Side-chain recognition between a minibinder and catalase

The target is catalase, with the sequence: MEDKVKNFIGHFKTITNHKLLVMKYCFRVGLYKQGILHDLSKYTWVEFSTGIKYYRGTVSPNGIQKLEEGYSMAWLHHKGRNKHHFEYWIDYGVREEEGLKGMKMPDKYVVEMFIDRMCASKNYLKDQYTNSSPLEYYNARKEYYVMNESSRELLESLLNKLATEGEVCTLKYIKEILK

The starting minibinder has the sequence: MSEEEMRSALERFAESRGFTLEQGYEALKEIAESLGFTYEEVLQLATGLATLSEVMMRKAEAAQ

A model of the two together, with the target as the first chain:
Amino acid sequence: MEDKVKNFIGHFKTITNHKLLVMKYCFRVGLYKQGILHDLSKYTWVEFSTGIKYYRGTVSPNGIQKLEEGYSMAWLHHKGRNKHHFEYWIDYGVREEEGLKGMKMPDKYVVEMFIDRMCASKNYLKDQYTNSSPLEYYNARKEYYVMNESSRELLESLLNKLATEGEVCTLKYIKEILK
Amino acid sequence: MSEEEMRSALERFAESRGFTLEQGYEALKEIAESLGFTYEEVLQLATGLATLSEVMMRKAEAAQ
Repeated sequence: MEDKVKNFIGHFKTITNHKLLVMKYCFRVGLYKQGILHDLSKYTWVEFSTGIKYYRGTVSPNGIQKLEEGYSMAWLHHKGRNKHHFEYWIDYGVREEEGLKGMKMPDKYVVEMFIDRMCASKNYLKDQYTNSSPLEYYNARKEYYVMNESSRELLESLLNKLATEGEVCTLKYIKEILK
Repeated sequence: MSEEEMRSALERFAESRGFTLEQGYEALKEIAESLGFTYEEVLQLATGLATLSEVMMRKAEAAQ
């Protein structure tokens, strides 16, 4: 009926369906608390109101906000509160001349980041999704990431394993490394 | 929640979003049906009367 009502319904369903899928995979690898808590900040006023305002159904509302406003307060809020985003781990190095750099992420948050990206690809691409889709998306953007090398290597290993050996093998491997 | 509490929560939700009562009710019902939540759960989430953590923990416990 109203665009505002449709955007509310669409955004709520989109973020909750994504969260439920992430939670399912997190539970599969023993990340119970992280699965339950994944993306809760998306329901805060700051992030949710942006989600409704810029809802398009096929692209990130925060990306649209950034394009239209030059930055996204919703993205800043989200990445500043969610340890599964590498931007949460950016800080100054020990010496001033080092500037901003990516700090090492605990493996469990790298795993959550991987699951988040896999689930996002599944939800976005639907019938077009393949096990290579998350790797392809990452490769197209990796030059812009400020991420600790050890954390980057782990993420890349998971993405490549998904692409070459499939989901079951990758989740089994994840359970081993989280022990 | 009592019927009165749910009615009041729906009124607040609809007003805060600029929806009519009917639009608010139907939106929450559609969300509930789509996600496998009850209407009451979605109403509580939309108004802040329950956190998503509380709802998701109950669902996770039921899955075990």

All structures and binding effects here are model predictions, and experiments might show something different.

The first variant carries F19W/E30R/S53D within the binding region, and is predicted to bind less well than the starting design. In the original binder, loop residue Phe19 rests against the target's Lys4, Val5 and Phe8, Glu30 forms a salt bridge with target Lys13, and Ser53 grazes target Ile36 and Leu40. The variant cannot be placed reliably. A bulkier ring, a reversed charge and a carboxylate near hydrocarbon could each be responsible. The starting design remains the template, the best design so far and the basis for further substitutions.

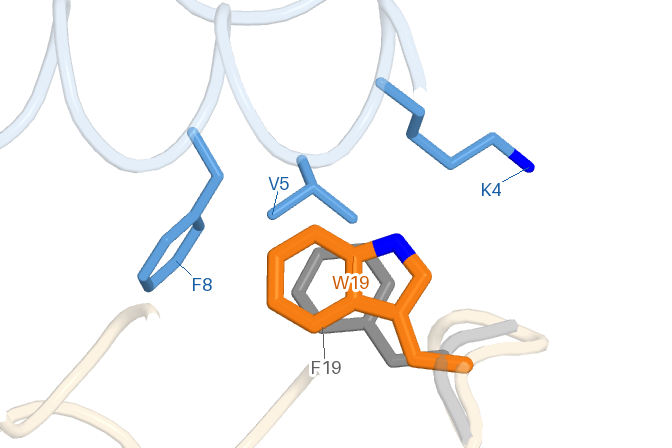
F19W, overlaid on the template's pose near target Lys4, Val5 and Phe8, with the old side chain gray, the new one orange and target residues blue. These views use one predicted model apiece and draw its polar contacts as dashes; a bond that most other predictions lack is treated as absent in the text.

With L49H, the modelled complex seems about as tightly bound. Neither leucine nor histidine makes lasting contact with the target from this binder loop, which probably explains the indifference. The template keeps leucine.

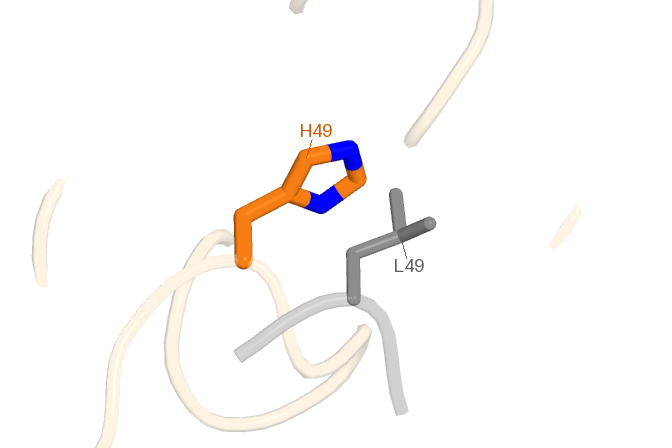
L49H, with no target residue near enough to draw.

S34E is worth a look, because it is predicted to impair binding. Ser34, in the binder's second helix, lies against target Lys13, whereas the variant has no dependable pose. Glutamate might seem a natural partner for lysine, but it may be too long here, or repelled by the binder's Glu30 one turn away. Serine stays.

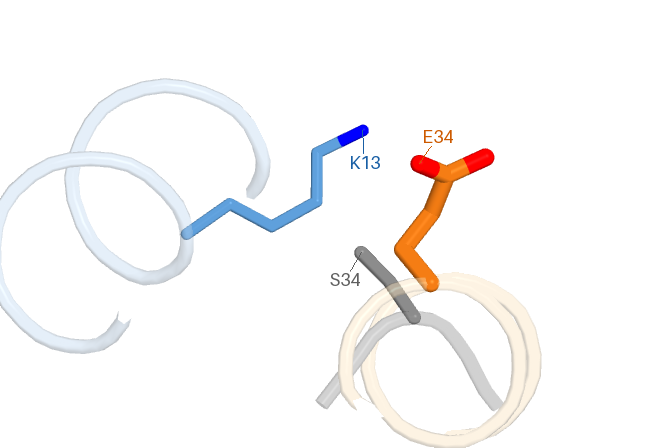
S34E beside target Lys13.

Under M56F, the interface is expected to become much stronger. Met56, in the binder's fourth helix, touches target Leu20 and Met23. Phenylalanine gives up Met23 but keeps Leu20 and reaches the target's Thr16, Lys19, Leu40 and Tyr43. Its broad, rigid ring probably fills this largely nonpolar site better than a flexible chain does. Elsewhere, binder Leu28 gains contact with target Phe8 and binder Phe37 with target Leu20, while binder Arg17 trades its contact with Phe8 for a backbone hydrogen bond to target Lys4. This variant becomes the template.

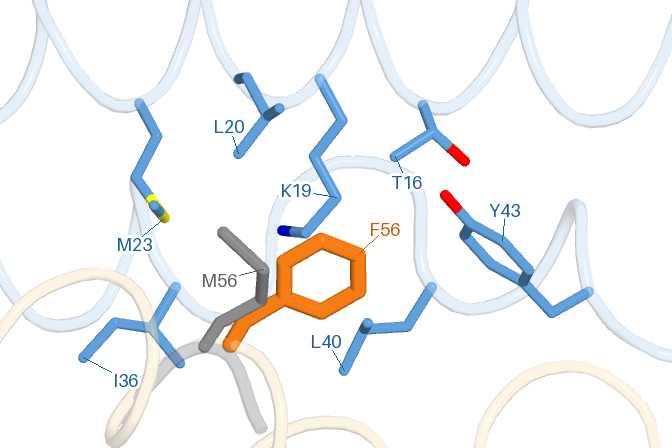
M56F among target Thr16, Lys19, Leu20, Met23, Ile36, Leu40 and Tyr43.

Relative to the template, R7Q/R17V/L45M makes the predicted interaction stronger. In the binder's first helix, position 7 has no lasting target contact before or after, and Val17 preserves the arginine's backbone hydrogen bond to target Lys4 and its contact with target Trp45. In the third helix, Met45 touches target Phe12 as leucine did and also reaches Tyr43. Binder Ala27 and Leu28 lose touch with target Phe8. The gain cannot be assigned to any one substitution, and all three are carried forward.

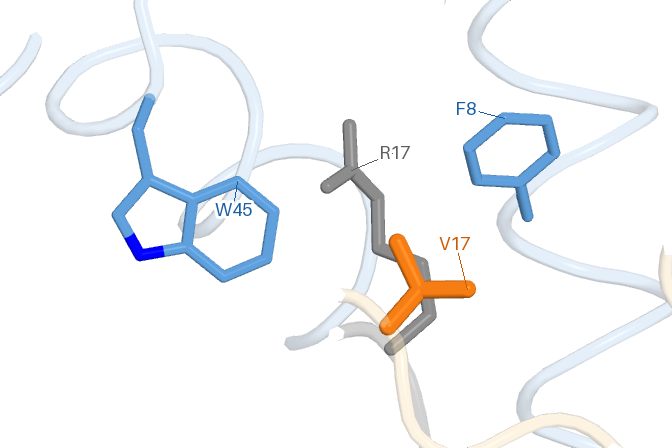
R17V near target Phe8 and Trp45.

F13W/L35Y/F37Y within the binding region is predicted to disfavor binding strongly. Binder Trp13 still meets target Phe8. Tyr35 keeps the leucine's contacts with target Phe12, Lys13 and Thr16, adds Leu20, and hydrogen bonds to Asn17 and the Lys13 backbone. However, the binder's loop residue 37 lets go of target Thr16 and Leu20, and binder Ala27 and Ile31 lose target Ile9. The new hydrogen bonds apparently fail to repay the lost packing, although no single substitution can be blamed. The template stands.

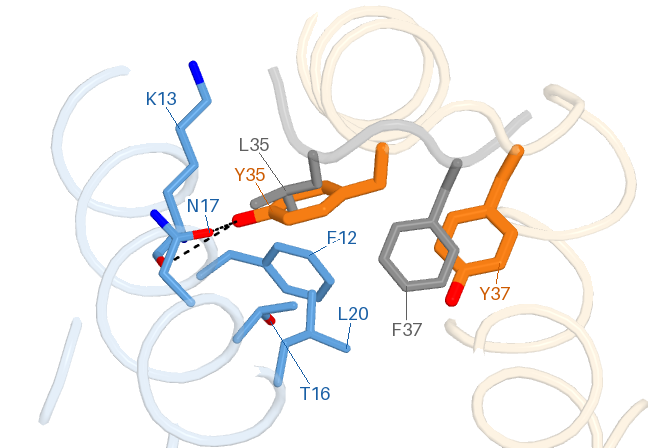
L35Y/F37Y with target Phe12, Lys13, Thr16, Asn17 and Leu20.

With F19L, the modelled complex seems far more loosely bound. The binder's Phe19 spans target Lys4, Val5 and Phe8, but leucine reaches only Val5. Hydrophobicity alone seems insufficient without the ring's reach and flat face, and phenylalanine is retained.

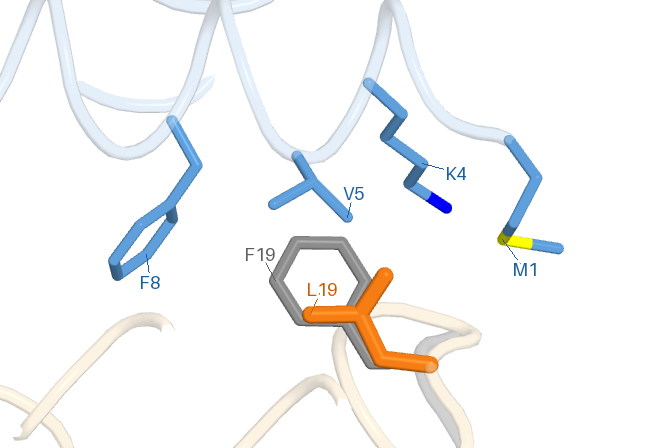
F19L near target Met1, Lys4, Val5 and Phe8.

V17E merits attention, because it improves computed binding. Binder Glu17 keeps the backbone hydrogen bond to target Lys4, adds a salt bridge to the same lysine, and leans on target Phe8 in place of Trp45. Charge pairing is the likely source of the gain, since neither valine nor the original arginine can offer it. Glu17 enters the template.

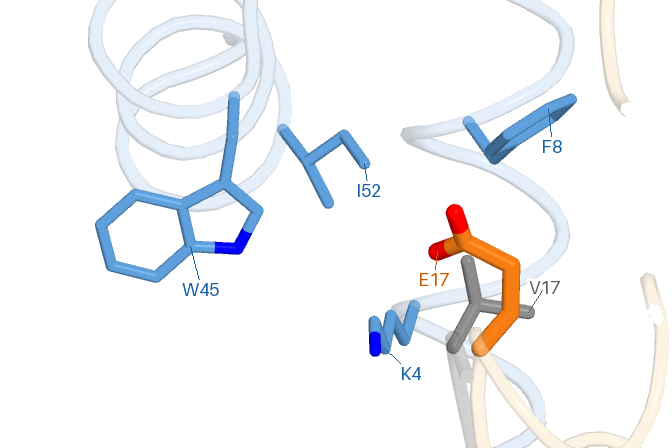
V17E with target Lys4, Phe8, Trp45 and Ile52.

Under E15A, the interface is expected to become neither stronger nor weaker. This position in the binder's first helix makes no persistent target contact with either side chain, so its charge appears dispensable. The template is unchanged.

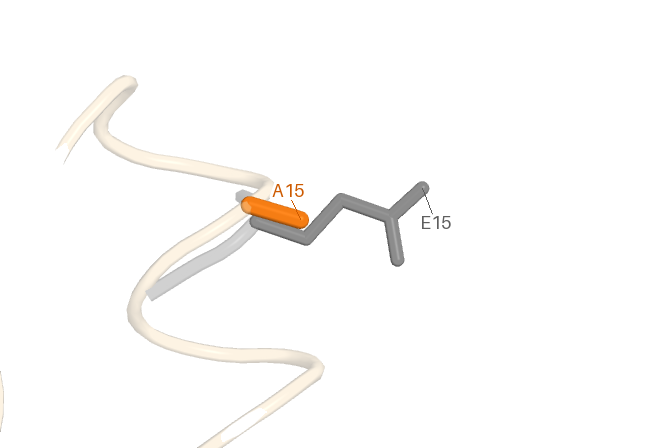
E15A, with no target residue within drawing distance.

Relative to the template, Q23E/I31L/F56M makes the predicted interaction much weaker. The binder's Gln23 had touched target Val5, and its Ile31 had nestled against target Phe8, Ile9 and Phe12. No reliable arrangement emerges for the variant. Undoing the favorable ring at binder position 56 plausibly contributes, though the added charge and altered branching may also matter. None is adopted.

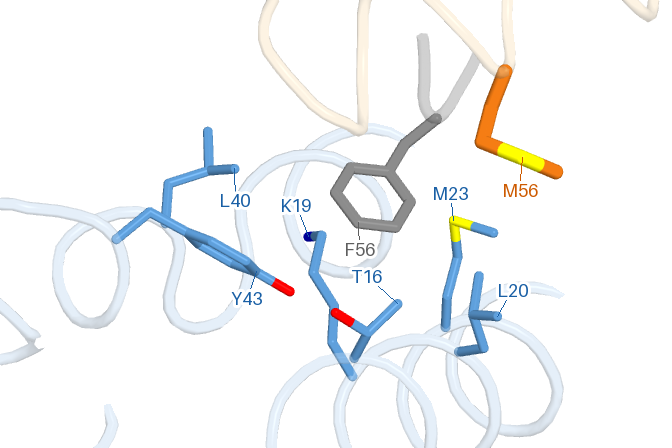
F56M among target Thr16, Lys19, Leu20, Met23, Leu40 and Tyr43.

A27T/E30D/S34A, along the binder's second helix, strongly disfavors binding in the model. In the template, Ala27 and Glu30 meet target Ile9, while Glu30 and Ser34 engage target Lys13. The variant's placement is uncertain, so it is only conjecture that threonine crowds Ile9 or that the shorter aspartate falls short of Lys13. The variant is set aside.

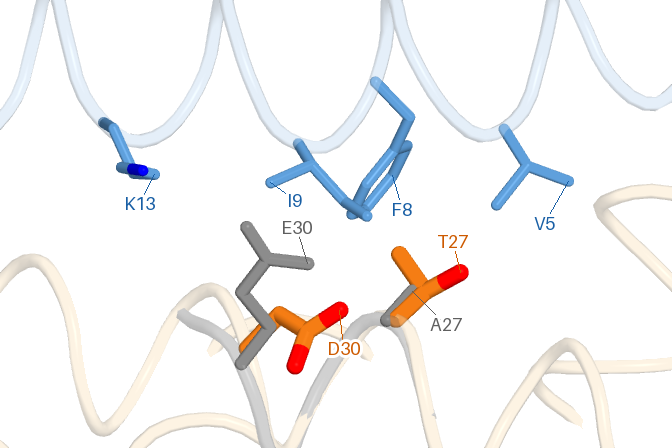
A27T/E30D, overlaid on the template's pose near target Val5, Phe8, Ile9 and Lys13.

With G18Y, the predicted complex seems much more loosely bound. The binder's Gly18 only brushes target Met1, and the variant has no trustworthy pose, so contacts do not explain the loss. The loop may need a backbone conformation that glycine adopts more easily than other residues. Glycine stays.

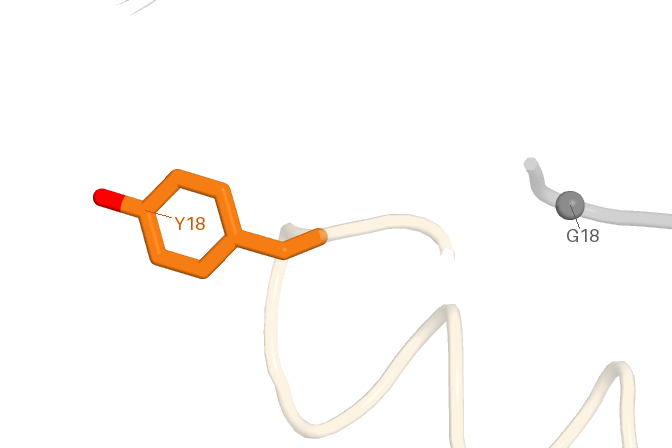
G18Y, overlaid on the template's pose, with no target residue near enough to draw.

F56V is worth examining, because it greatly impairs predicted binding. Binder Val56 touches only target Met23, abandoning the ring's contacts with Thr16, Lys19, Leu20, Leu40 and Tyr43. Binder Leu52 picks up target Thr16 and Lys19 but loses Leu40, binder Ser53 hydrogen bonds to the backbone of target Ile36, and binder Ala60 leaves target Phe27. Together with the methionine result, this suggests that the site needs a large side chain whose role its neighbors cannot take over. Phe56 is kept.

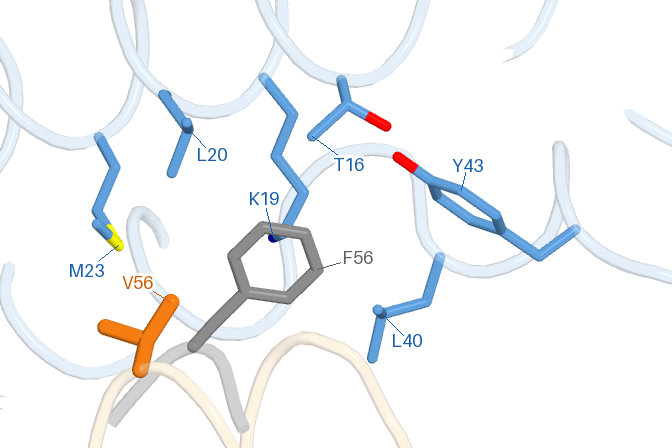
F56V among target Thr16, Lys19, Leu20, Met23, Leu40 and Tyr43.

Under E17V/F19I/F37L, the interface is expected to become far weaker. The binder gives up its salt bridge to target Lys4, the ring that covered Lys4, Val5 and Phe8, and the ring against target Thr16 and Leu20. No clear binding mode remains. Earlier variants cast suspicion on the first two substitutions, while the share of F37L is unknown. The template stands.

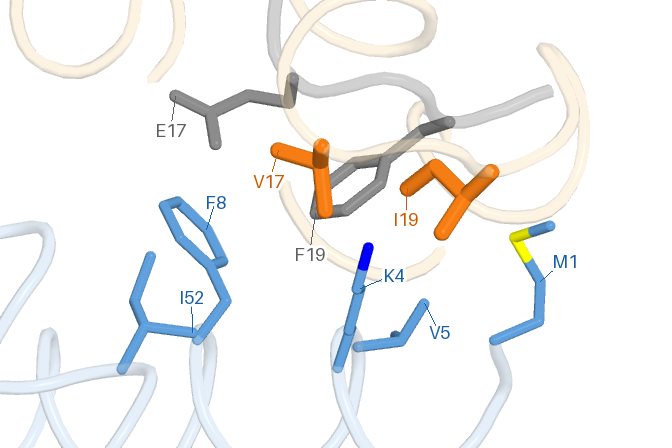
E17V/F19I near target Met1, Lys4, Val5, Phe8 and Ile52.

Compared with the template, A27I/L35D/L52V makes the computed interaction much weaker. Beforehand, binder Ala27 meets target Ile9, binder Leu35 covers target Phe12, Lys13 and Thr16, and binder Leu52 lies against target Leu40 and Tyr43. The variant cannot be positioned with confidence. Burying aspartate beside Phe12 is a plausible cost, but it cannot be separated from the two changes in size. None is carried forward.

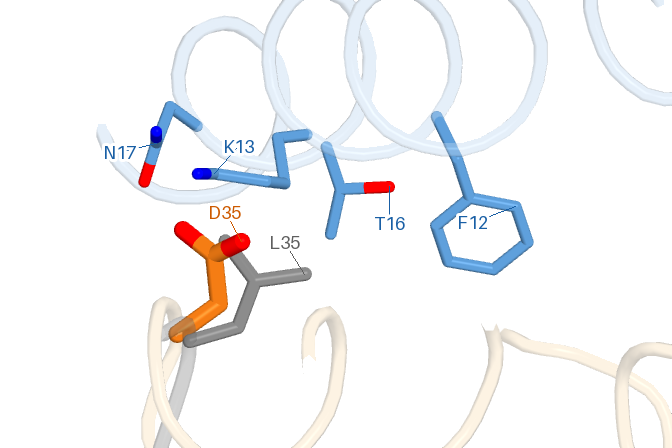
L35D, overlaid on the template's pose near target Phe12, Lys13, Thr16 and Asn17.

E30L within the binding region is predicted to disfavor binding sharply. Binder Glu30 both touches target Ile9 and pairs with target Lys13, and with leucine there is no dependable pose. Leucine could supply nonpolar contact but not charge, which points to the salt bridge as the important feature. Glutamate remains.

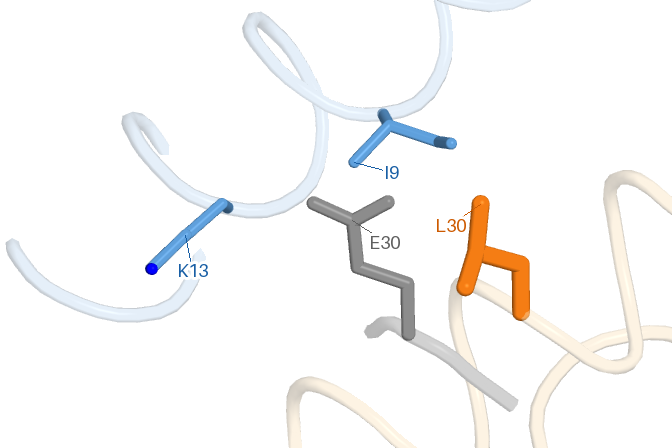
E30L beside target Ile9 and Lys13.

With E17V/K29Q/F56M, the modelled complex seems far less tightly bound. Its geometry is unresolved, but two individually favorable features of the binder are gone: the glutamate paired with target Lys4 and the ring beside target Leu40 and Tyr43. These losses probably outweigh that of binder Lys29, which has no lasting target contact. The template is retained.

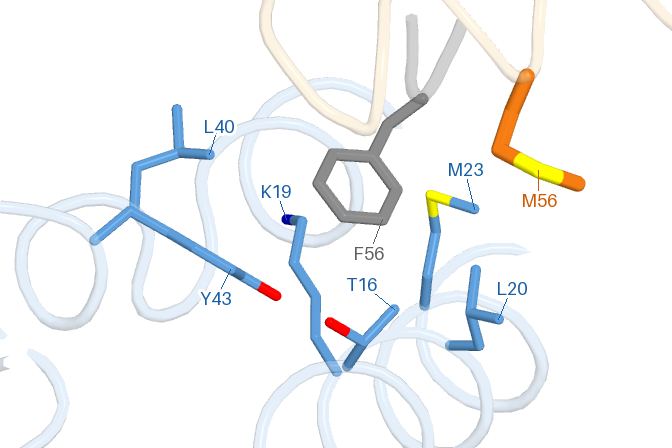
F56M with target Thr16, Lys19, Leu20, Met23, Leu40 and Tyr43.

K59T deserves a look, because it is predicted to impair binding severely. The binder's Lys59 merely skims target Leu20, and the variant lacks a reliable pose, so the contacts leave the result unexplained. Threonine, branched close to the backbone, may unsettle the helix that presents binder Phe56. Lysine stays.

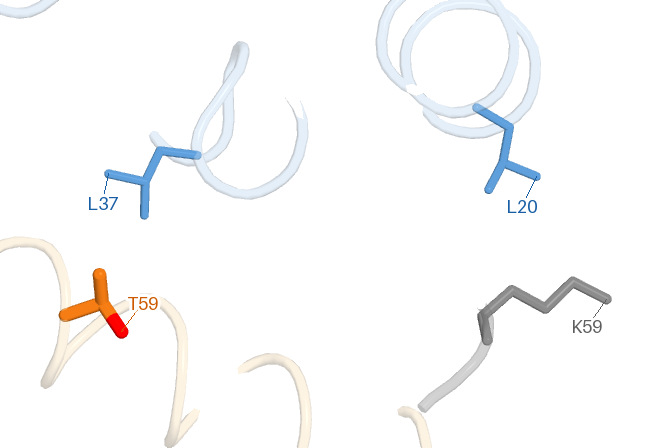
K59T, overlaid on the template's pose near target Leu20 and Leu37.

The best design overall differs from the start by R7Q/R17E/L45M/M56F. Its interface is modelled with confidence, and its predicted binding is far better than that of the starting design.

Its sequence is: MSEEEMQSALERFAESEGFTLEQGYEALKEIAESLGFTYEEVLQMATGLATLSEVFMRKAEAAQ

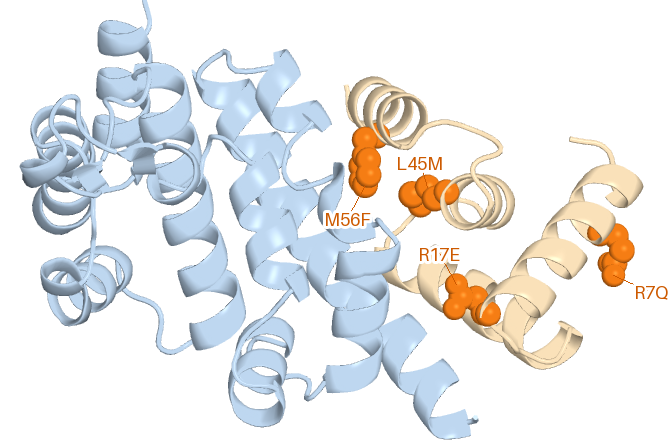
The whole final complex, with the target pale blue, the binder pale orange and side chains that differ from the start as orange spheres.

Against this target, the predictions favor a nonpolar binding face flanked by acidic side chains. Phenylalanine is preferred at binder position 56, among target Thr16, Lys19, Leu20, Leu40 and Tyr43, and at position 19, across target Lys4, Val5 and Phe8. Glutamates at binder positions 17 and 30 pair with target Lys4 and Lys13, respectively. The binder's Phe13, Ala27, Ile31, Leu35, Phe37, Met45 and Leu52 complete the nonpolar face, although their substitutions appear only in combination and their individual needs are less certain.

The predictions also favor keeping the binder's Gly18, Ser34 and Lys59, despite their modest contacts, while positions 15 and 49 tolerate the substitutions tried. They argue against replacing either anchoring ring with a smaller side chain, removing either salt bridge, or accepting new hydrogen bonds at the expense of established packing.